Reading a minibinder interface with odorant-binding protein 2

The target is odorant-binding protein 2 from Microgastrinae: MKSIIFLGVLLTVLISNKAEAKSVQKRECPFKKPFEANAPKCMDKISEENMGRMMQGNMDNDEIRCFVGCVFENAGFVKDNKVQMDKVREAVDNFVDDYKYSKEVGDQVYGVVSDCAPQAEKGANNCEVSSNLLICFKTNNKFT

The starting design is a 64-residue minibinder: MVSDEEVDEILAAYSPEEIRERVFDFAMYALFSNEPPGSPEEAELMARLAERLYRSGILFPASQ

Modelled complex:
């Protein structure tokens, strides 16, 4: 216990989210709450090891891609290799309301998904379509 | 490198809910942002904490 009092102080600072990490936490995402709501349904699709890799942002294996695919399917964002833009609009609208963004920011975020969807839909299955959408959105969202 | 003893002490010192919220926010940032959410050491710590919460079945909130 004594030797990790220093680490406990560091974690308290990280958990408080008031310190220098504030600029990092300004990156908000319309997929976060739907992902949290649906991920429990998909936990049998991913190993403990790959959960850790995914938490570090690793998307380079099929198990992780299909875990994301399962979550996006259950959230309604992807079906039959197609991005469901009506469900995306709903998620963006809820996100804008929750975080008090302007309608203009919401339209811009929606636009990123809309621009990404054709490229994402080139995937061979829902796993690829979903992970392609996530990667394209990650690359192109400059608004939140 | 983050040791199992360091992870054990953090899990003993903080509630699972506090740890889950931070780990999940970090992960969503890492998955959906092009910018690193923190240092490599912080990323390793978050990954190790996520693995422990996954093992316990509490990483994500329960669903119906």
């Amino acid at each position: 216990m004594k030797s990790i009092i220093f680490l406990g102080v560091l974690l308290t600072v990280l958990i408080s989210n008031k310190a220098e990490a504030k600029s990092v936490q300004k990156r908000e995402c319309p997929f976060k709450k739907p992902f949290e709501a649906n991920a429990p349904k998909c936990m049998d699709k991913i190993s403990e090891e790959n959960m850790g890799r995914m938490m570090q942002g690793n998307m380079d294996n099929d198990e992780i891609r299909c875990f994301v695919g399962c979550v996006f399917e259950n959230a309604g964002f992807v079906k039959d290799n197609k991005v469901q833009m009506d469900k995306v609009r709903e998620a963006v609208d809820n996100f804008v309301d929750d975080y008090k963004y302007s309608k203009e920011v919401g339209d811009q975020v929606y636009g990123v998904v809309s621009d990404c969807a054709p490229q994402a839909e080139k995937g061979a299955n829902n796993c690829e379509v979903s992970s392609n959408l996530l990667i394209c959105f990650k690359t192109n969202n400059k608004f939140t | 490198m983050v040791s199992d003893e360091e992870v054990d002490e953090i899990l003993a010192a903080y509630s699972p809910e506090e740890i889950r919220e931070r780990v999940f926010d970090f992960a969503m940032y890492a998955l959906f942002s092009n910018e690193p959410p923190g240092s490599p050491e912080e990323a390793e710590l978050m990954a190790r904490l996520a693995e422990r919460l996954y093992r316990s079945g509490i990483l994500f909130p329960a669903s119906q």

In the starting model, the binder's second and third helices lie against a largely helical surface, formed by target residues from R27 to Q56 together with F72, L134 and K138. Its first helix meets the target's hydrophobic N-terminal stretch. All structures and binding outcomes here are computed, not measured. Each round makes replacements in the current lead, which at first is the starting design.

Round 1 makes L31D in the binder's second helix, where the leucine rests against target M54. L31D is predicted to make no difference to binding. The aspartate only grazes target G57 and T139, and the binder shifts. A salt bridge from binder E21 to target K32 appears while one from binder E35 to target R27 disappears, so gains may offset losses.

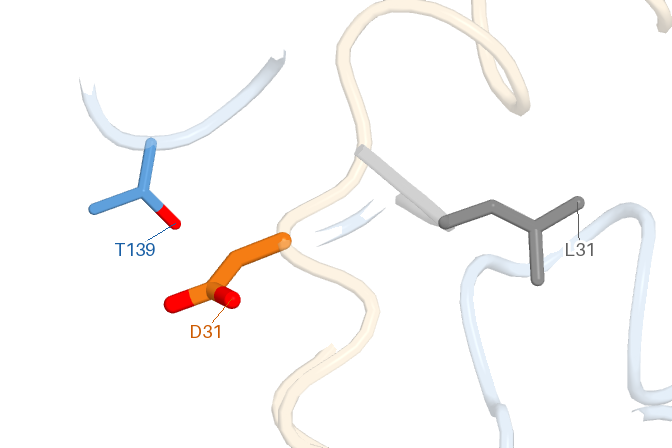
L31D near target T139, with the old binder laid onto the new pose, the old side chain gray, the new one orange and the target blue. In every panel, a dashed line is a polar contact in that particular model; a bond that most other predictions lack is treated as absent in the text.

Round 2 tries E6R+L31E, replacing a first-helix glutamate that touches target L7 and the same leucine on target M54. Under this variant, interaction with the target is predicted to be unaffected. Binder R6 finds no steady partner, while E31 hydrogen-bonds to the backbone of target G57. The pose shifts and loses packing on target L11 and I15, which the new bond may balance.

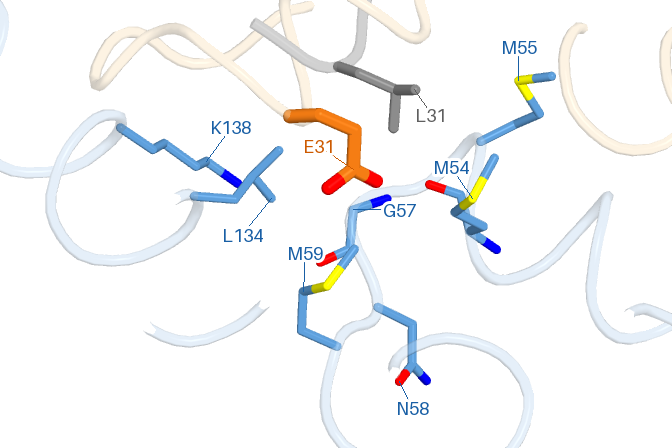
L31E among target M54, G57, M59, L134 and K138.

Round 3 returns to the glutamate on target L7 with E6F. The variant is modelled as an equally effective binder. The new ring lies against the target's own F6, but binder I10 and Y14 release target L11 and I15, apparently trading one hydrophobic patch for another.

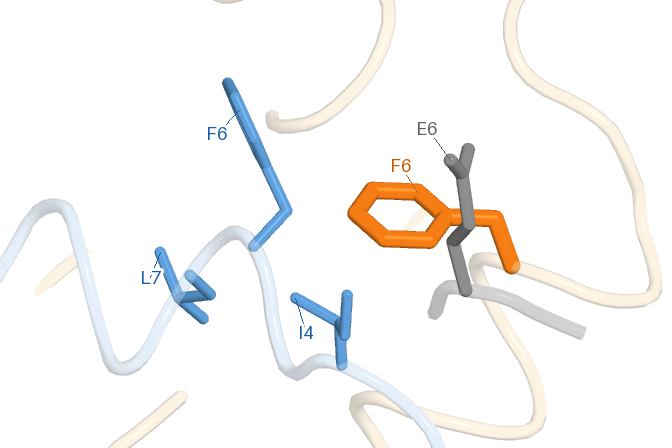
E6F beside target I4, F6 and L7.

Round 4 makes D25N in the second helix, where the aspartate forms a salt bridge with target K32. Predicted binding stays about the same. The neutral amide still hydrogen-bonds to that lysine, and the shifted binder gains packing on target M55 while losing polar links to target R27 and K138. The charge at this position seems dispensable.

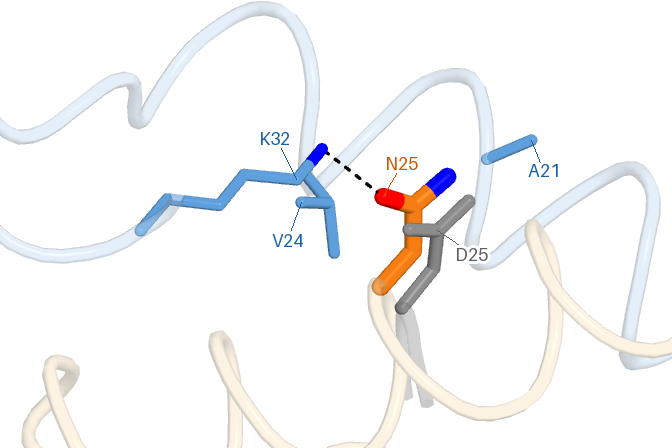
D25N with target A21, V24 and K32.

Round 5 combines N34W+A50G. The loop asparagine brushes target K138 and T139, and the third-helix alanine sits on target M55. Interaction is expected to be unaffected. Tryptophan makes only the same glancing contacts, glycine loses the alanine's, and binder L31 picks up target M59. Extra bulk presumably offers little unless it is buried.

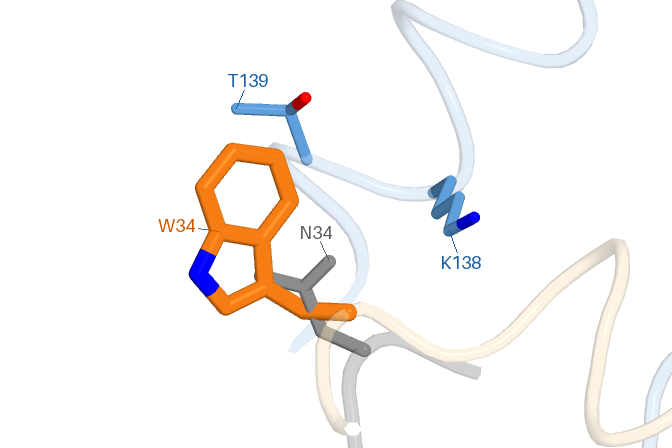
N34W beside target K138 and T139.

Round 6 makes I10L in the first helix, where isoleucine touches target L11. The variant is predicted to bind as well as the current lead. Leucine keeps that contact and also reaches target L7, an addition that seems too small to matter.

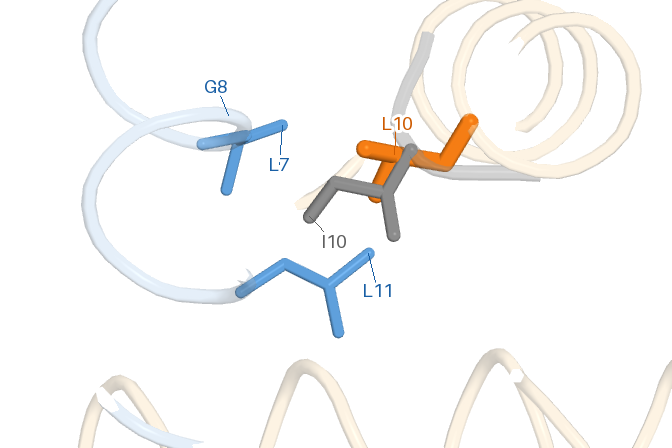
I10L with target L7, G8 and L11.

Round 7 makes E18D at a second-helix position with no steady target contact. E18D is expected to leave binding unchanged. Aspartate keeps the charge and just brushes target I15, so the interface seems to have little to respond to.

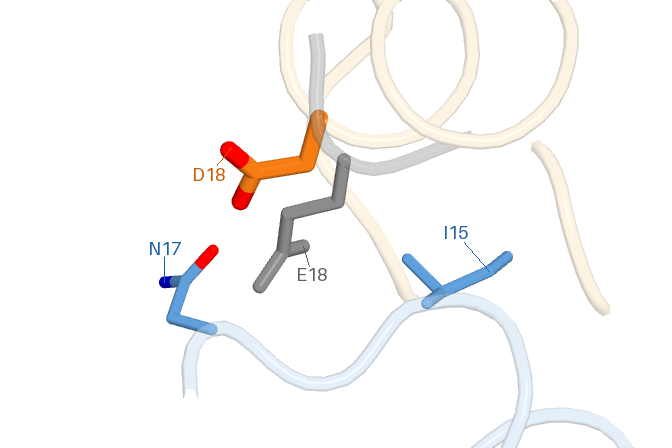
E18D near target I15 and N17.

Round 8 tries S63L in the binder's tail, where serine grazes target A37. Interaction should be unaffected, according to the prediction. Leucine settles on no target residue, and a hydrophobic side chain generally needs a surface to cover before it contributes.

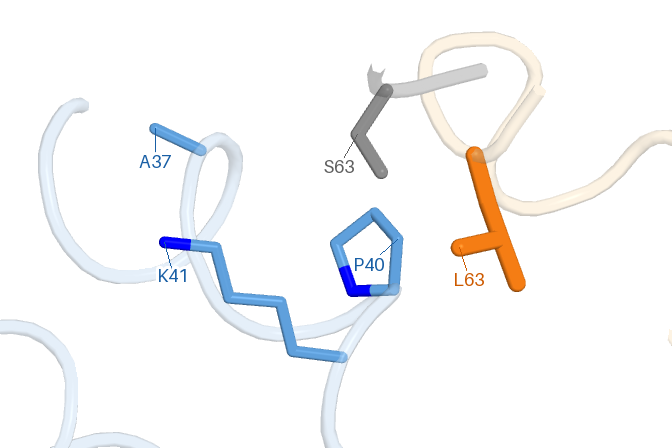
S63L near target A37, P40 and K41.

Round 9 reverses a first-helix charge with E9R, where glutamate lies against target I4. The computed result is an equally effective binder. Arginine only skims target S3. Some N-terminal packing goes, as does the hydrogen bond from binder Y54 to the backbone of target M43, and the contacts do not explain why this costs nothing.

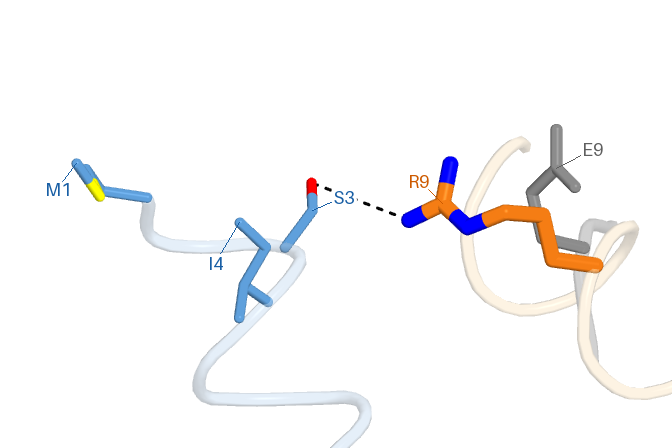
E9R with target M1, S3 and I4.

Round 10 revisits the serine near target A37 with S63A. This has no predicted effect on binding. Alanine makes no lasting contact, and the salt bridge from binder E35 to target R27 again lapses, suggesting that the design depends little on it.

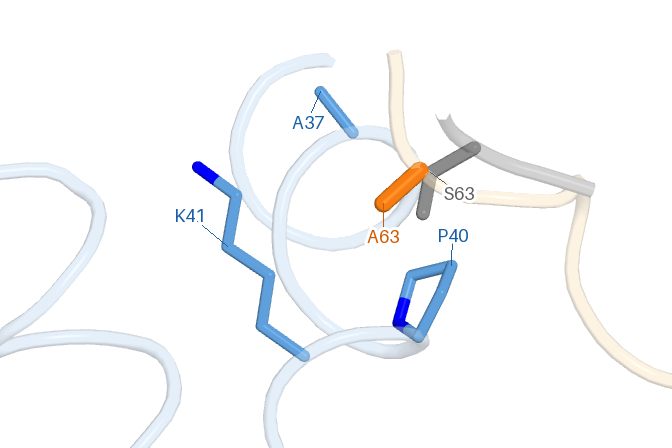
S63A near target A37, P40 and K41.

Round 11 pairs F32W+M46A. The second-helix phenylalanine nestles among target C29, F31, F72 and L134, while the third-helix methionine hardly reaches target L14. Interaction is predicted to be unaffected. Tryptophan keeps the pocket contacts and adds target F137, alanine has no steady partner, and N-terminal packing thins. The pocket appears to accept a larger ring, though the two replacements could mask each other.

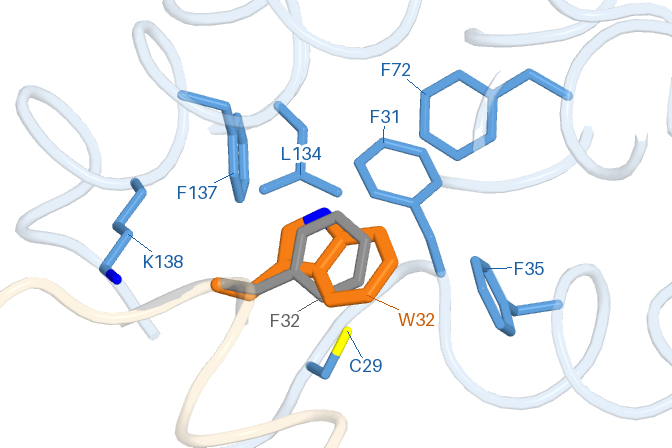
F32W among target C29, F31, F72, L134 and F137.

Round 12 makes E9A, trimming the glutamate on target I4. The variant is modelled as binding about as well as the current lead, which is still the starting design. Alanine makes no steady contact, and packing on target L7, L11 and I15 recedes. Such losses keep passing without penalty, so the target's N-terminal stretch probably contributes little.

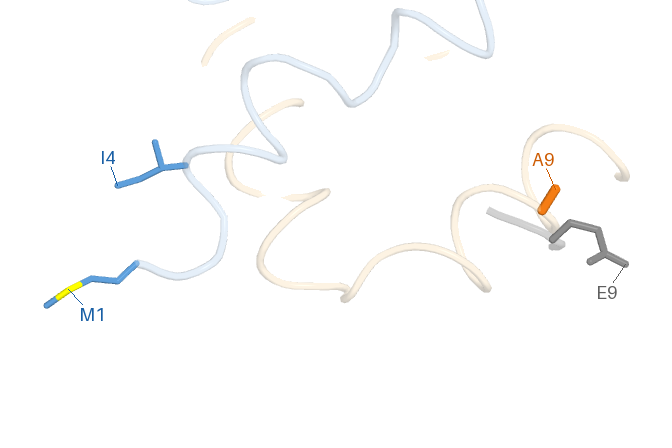
E9A beside target M1 and I4.

Round 13 combines I10V+E51M. The isoleucine touches target L11, and the third-helix glutamate lies against target G52 and the similarly charged E48. The pair is predicted to improve binding by a large margin, and this variant becomes the current lead. Valine only grazes target L11, while methionine packs among target M43, I46, S47, E48 and M51. The binder shifts, bringing its F24 onto target A39 and its F26 and A30 onto target M55.

The likely explanation is that methionine removes repulsion between acids and fits a flexible, nonpolar chain into a partly hydrophobic patch. This round alone cannot separate that effect from the valine's.

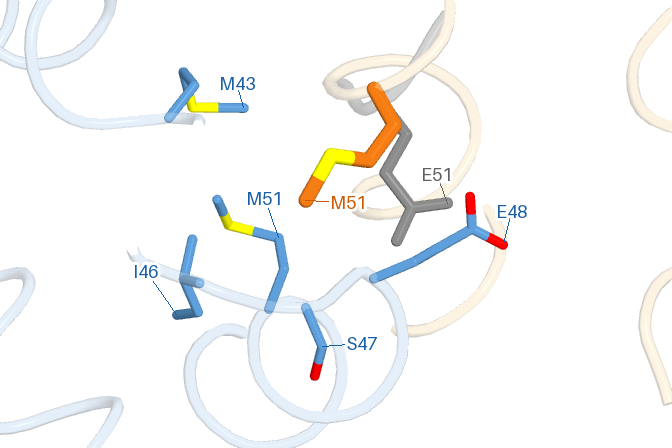
E51M among target M43, I46, S47, E48 and M51, with the old binder laid onto the new pose.

Round 14 tries S3D+Y54E in the new lead. The serine, near the binder's N-terminus, has no steady contact, and the third-helix tyrosine rests on target M43. Under this variant, interaction is predicted to be strongly disfavoured, so neither replacement is kept. Aspartate gains a salt bridge to target K2 and glutamate still touches target M43, but binder L59 loses hold of that methionine. Exchanging a broad ring for an acid near target D44 is a plausible cause, although the replacements are not tested separately.

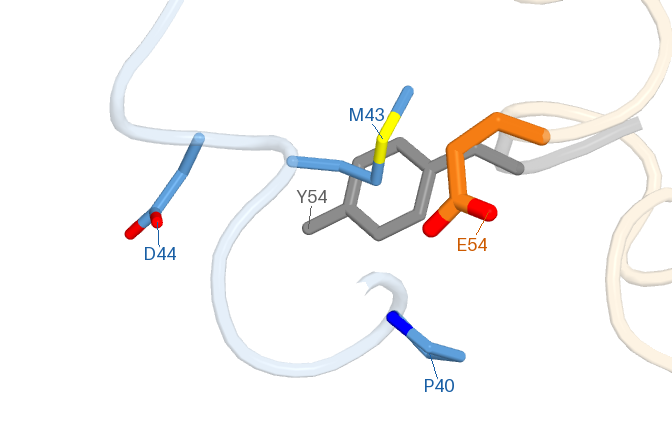
Y54E with target P40, M43 and D44.

Round 15 makes M28I in the second helix, where methionine lies against target K32 and F35. The variant is predicted to be a stronger binder and becomes the current lead. Isoleucine keeps both partners and adds target R27. Elsewhere, binder E21 forms a salt bridge with target K26, and binder F24 and F32 gain packing on target P40 and F72 respectively. The shorter, branched side chain may seat the whole helix more snugly.

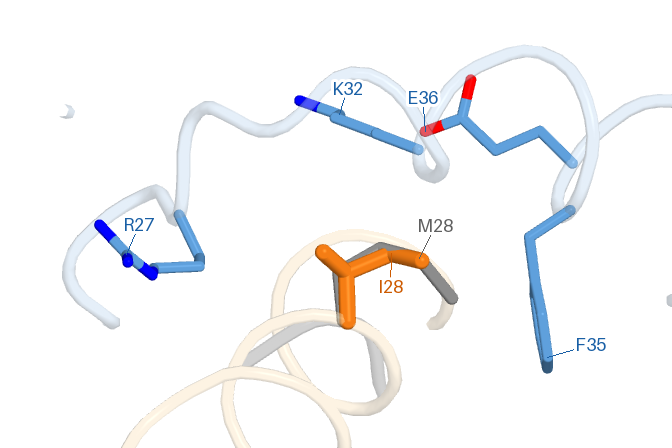
M28I among target R27, K32, F35 and E36.

Round 16 tries Y29H+P40G. The second-helix tyrosine touches target Q25, and the third-helix proline touches target Q56. The pair is predicted to impair binding and is not carried forward. Histidine contacts target V24 instead, and glycine scarcely reaches target Q56. Binder F24 and F32 lose target A39 and F72, and binder N34 loses its hydrogen bond to the backbone of target K138. The smaller ring, the more flexible backbone or both may loosen the fit.

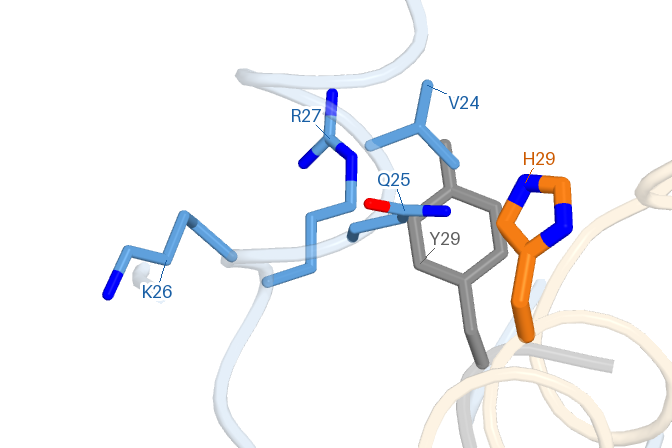
Y29H beside target V24, Q25, K26 and R27.

Round 17 makes Y14H in the loop after the first helix, where tyrosine now has no steady target contact. Interaction is expected to be unaffected, and the current lead stays. Histidine finds no partner either, consistent with a position outside the interface.

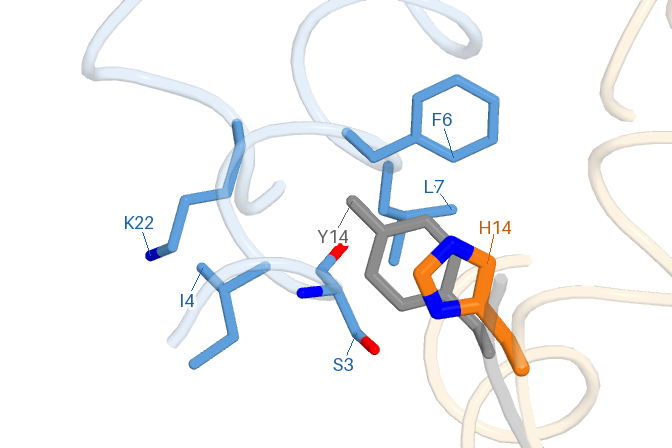
Y14H with target S3, I4, F6, L7 and K22.

Round 18 makes M51E, restoring glutamate where the binder's methionine packs among target M43, I46, S47, E48 and M51. The variant is modelled as a far weaker binder and is set aside. Glutamate retains only target E48, placing like charges together. The pose shifts, binder F24 leaves target A39 and P40, and binder E21 loses its salt bridge to target K26. Because binder V10 stays in place, this reversal isolates position 51 and supports methionine as the main source of the gain in round 13.

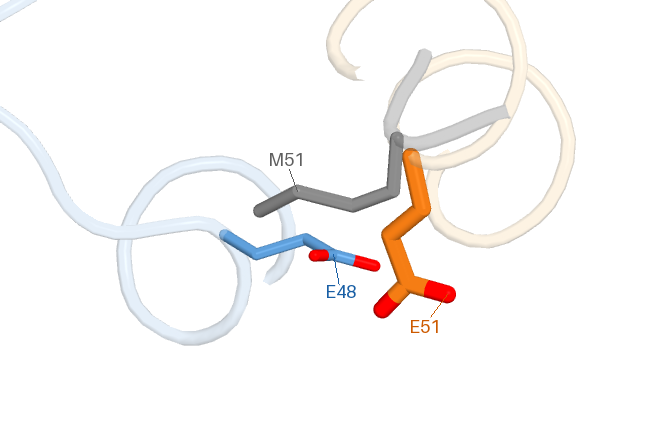
M51E beside target E48, with the old binder laid onto the new pose.

The best design is I10V+M28I+E51M, which has a confidently modelled interface and is predicted to bind far better than the start: MVSDEEVDEVLAAYSPEEIRERVFDFAIYALFSNEPPGSPEEAELMARLAMRLYRSGILFPASQ

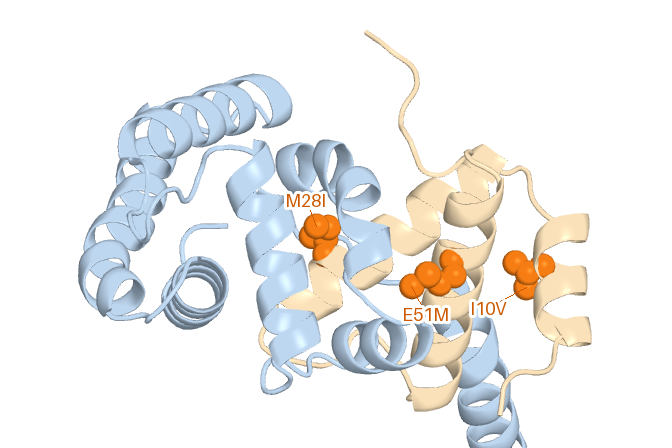
The whole final complex, with the target pale blue, the binder pale orange and side chains that differ from the start as orange spheres.

For this target, the predictions favour a hydrophobic face on the binder's second and third helices. The clearest preferences are methionine at binder position 51, against target M43, I46 and M51, and a compact, branched isoleucine at position 28, against target R27, K32 and F35. Binder position 32 places an aromatic ring among target C29, F31, F72 and L134, with no evident gain from enlarging it, and binder F26, A27, A30, A43 and M46 surround target M55. Complementary charges border this face, with binder E21 and D25 meeting target lysines and binder R48 and R55 meeting target E48.

The predictions also favour keeping binder Y54, Y29 and P40, although that evidence comes from paired replacements. They show little to gain from reworking the first helix or position 63 in the tail. An acid is tolerated at binder position 31 in the starting design, but is best avoided at position 51, beside target E48, and probably at position 54, beside target D44.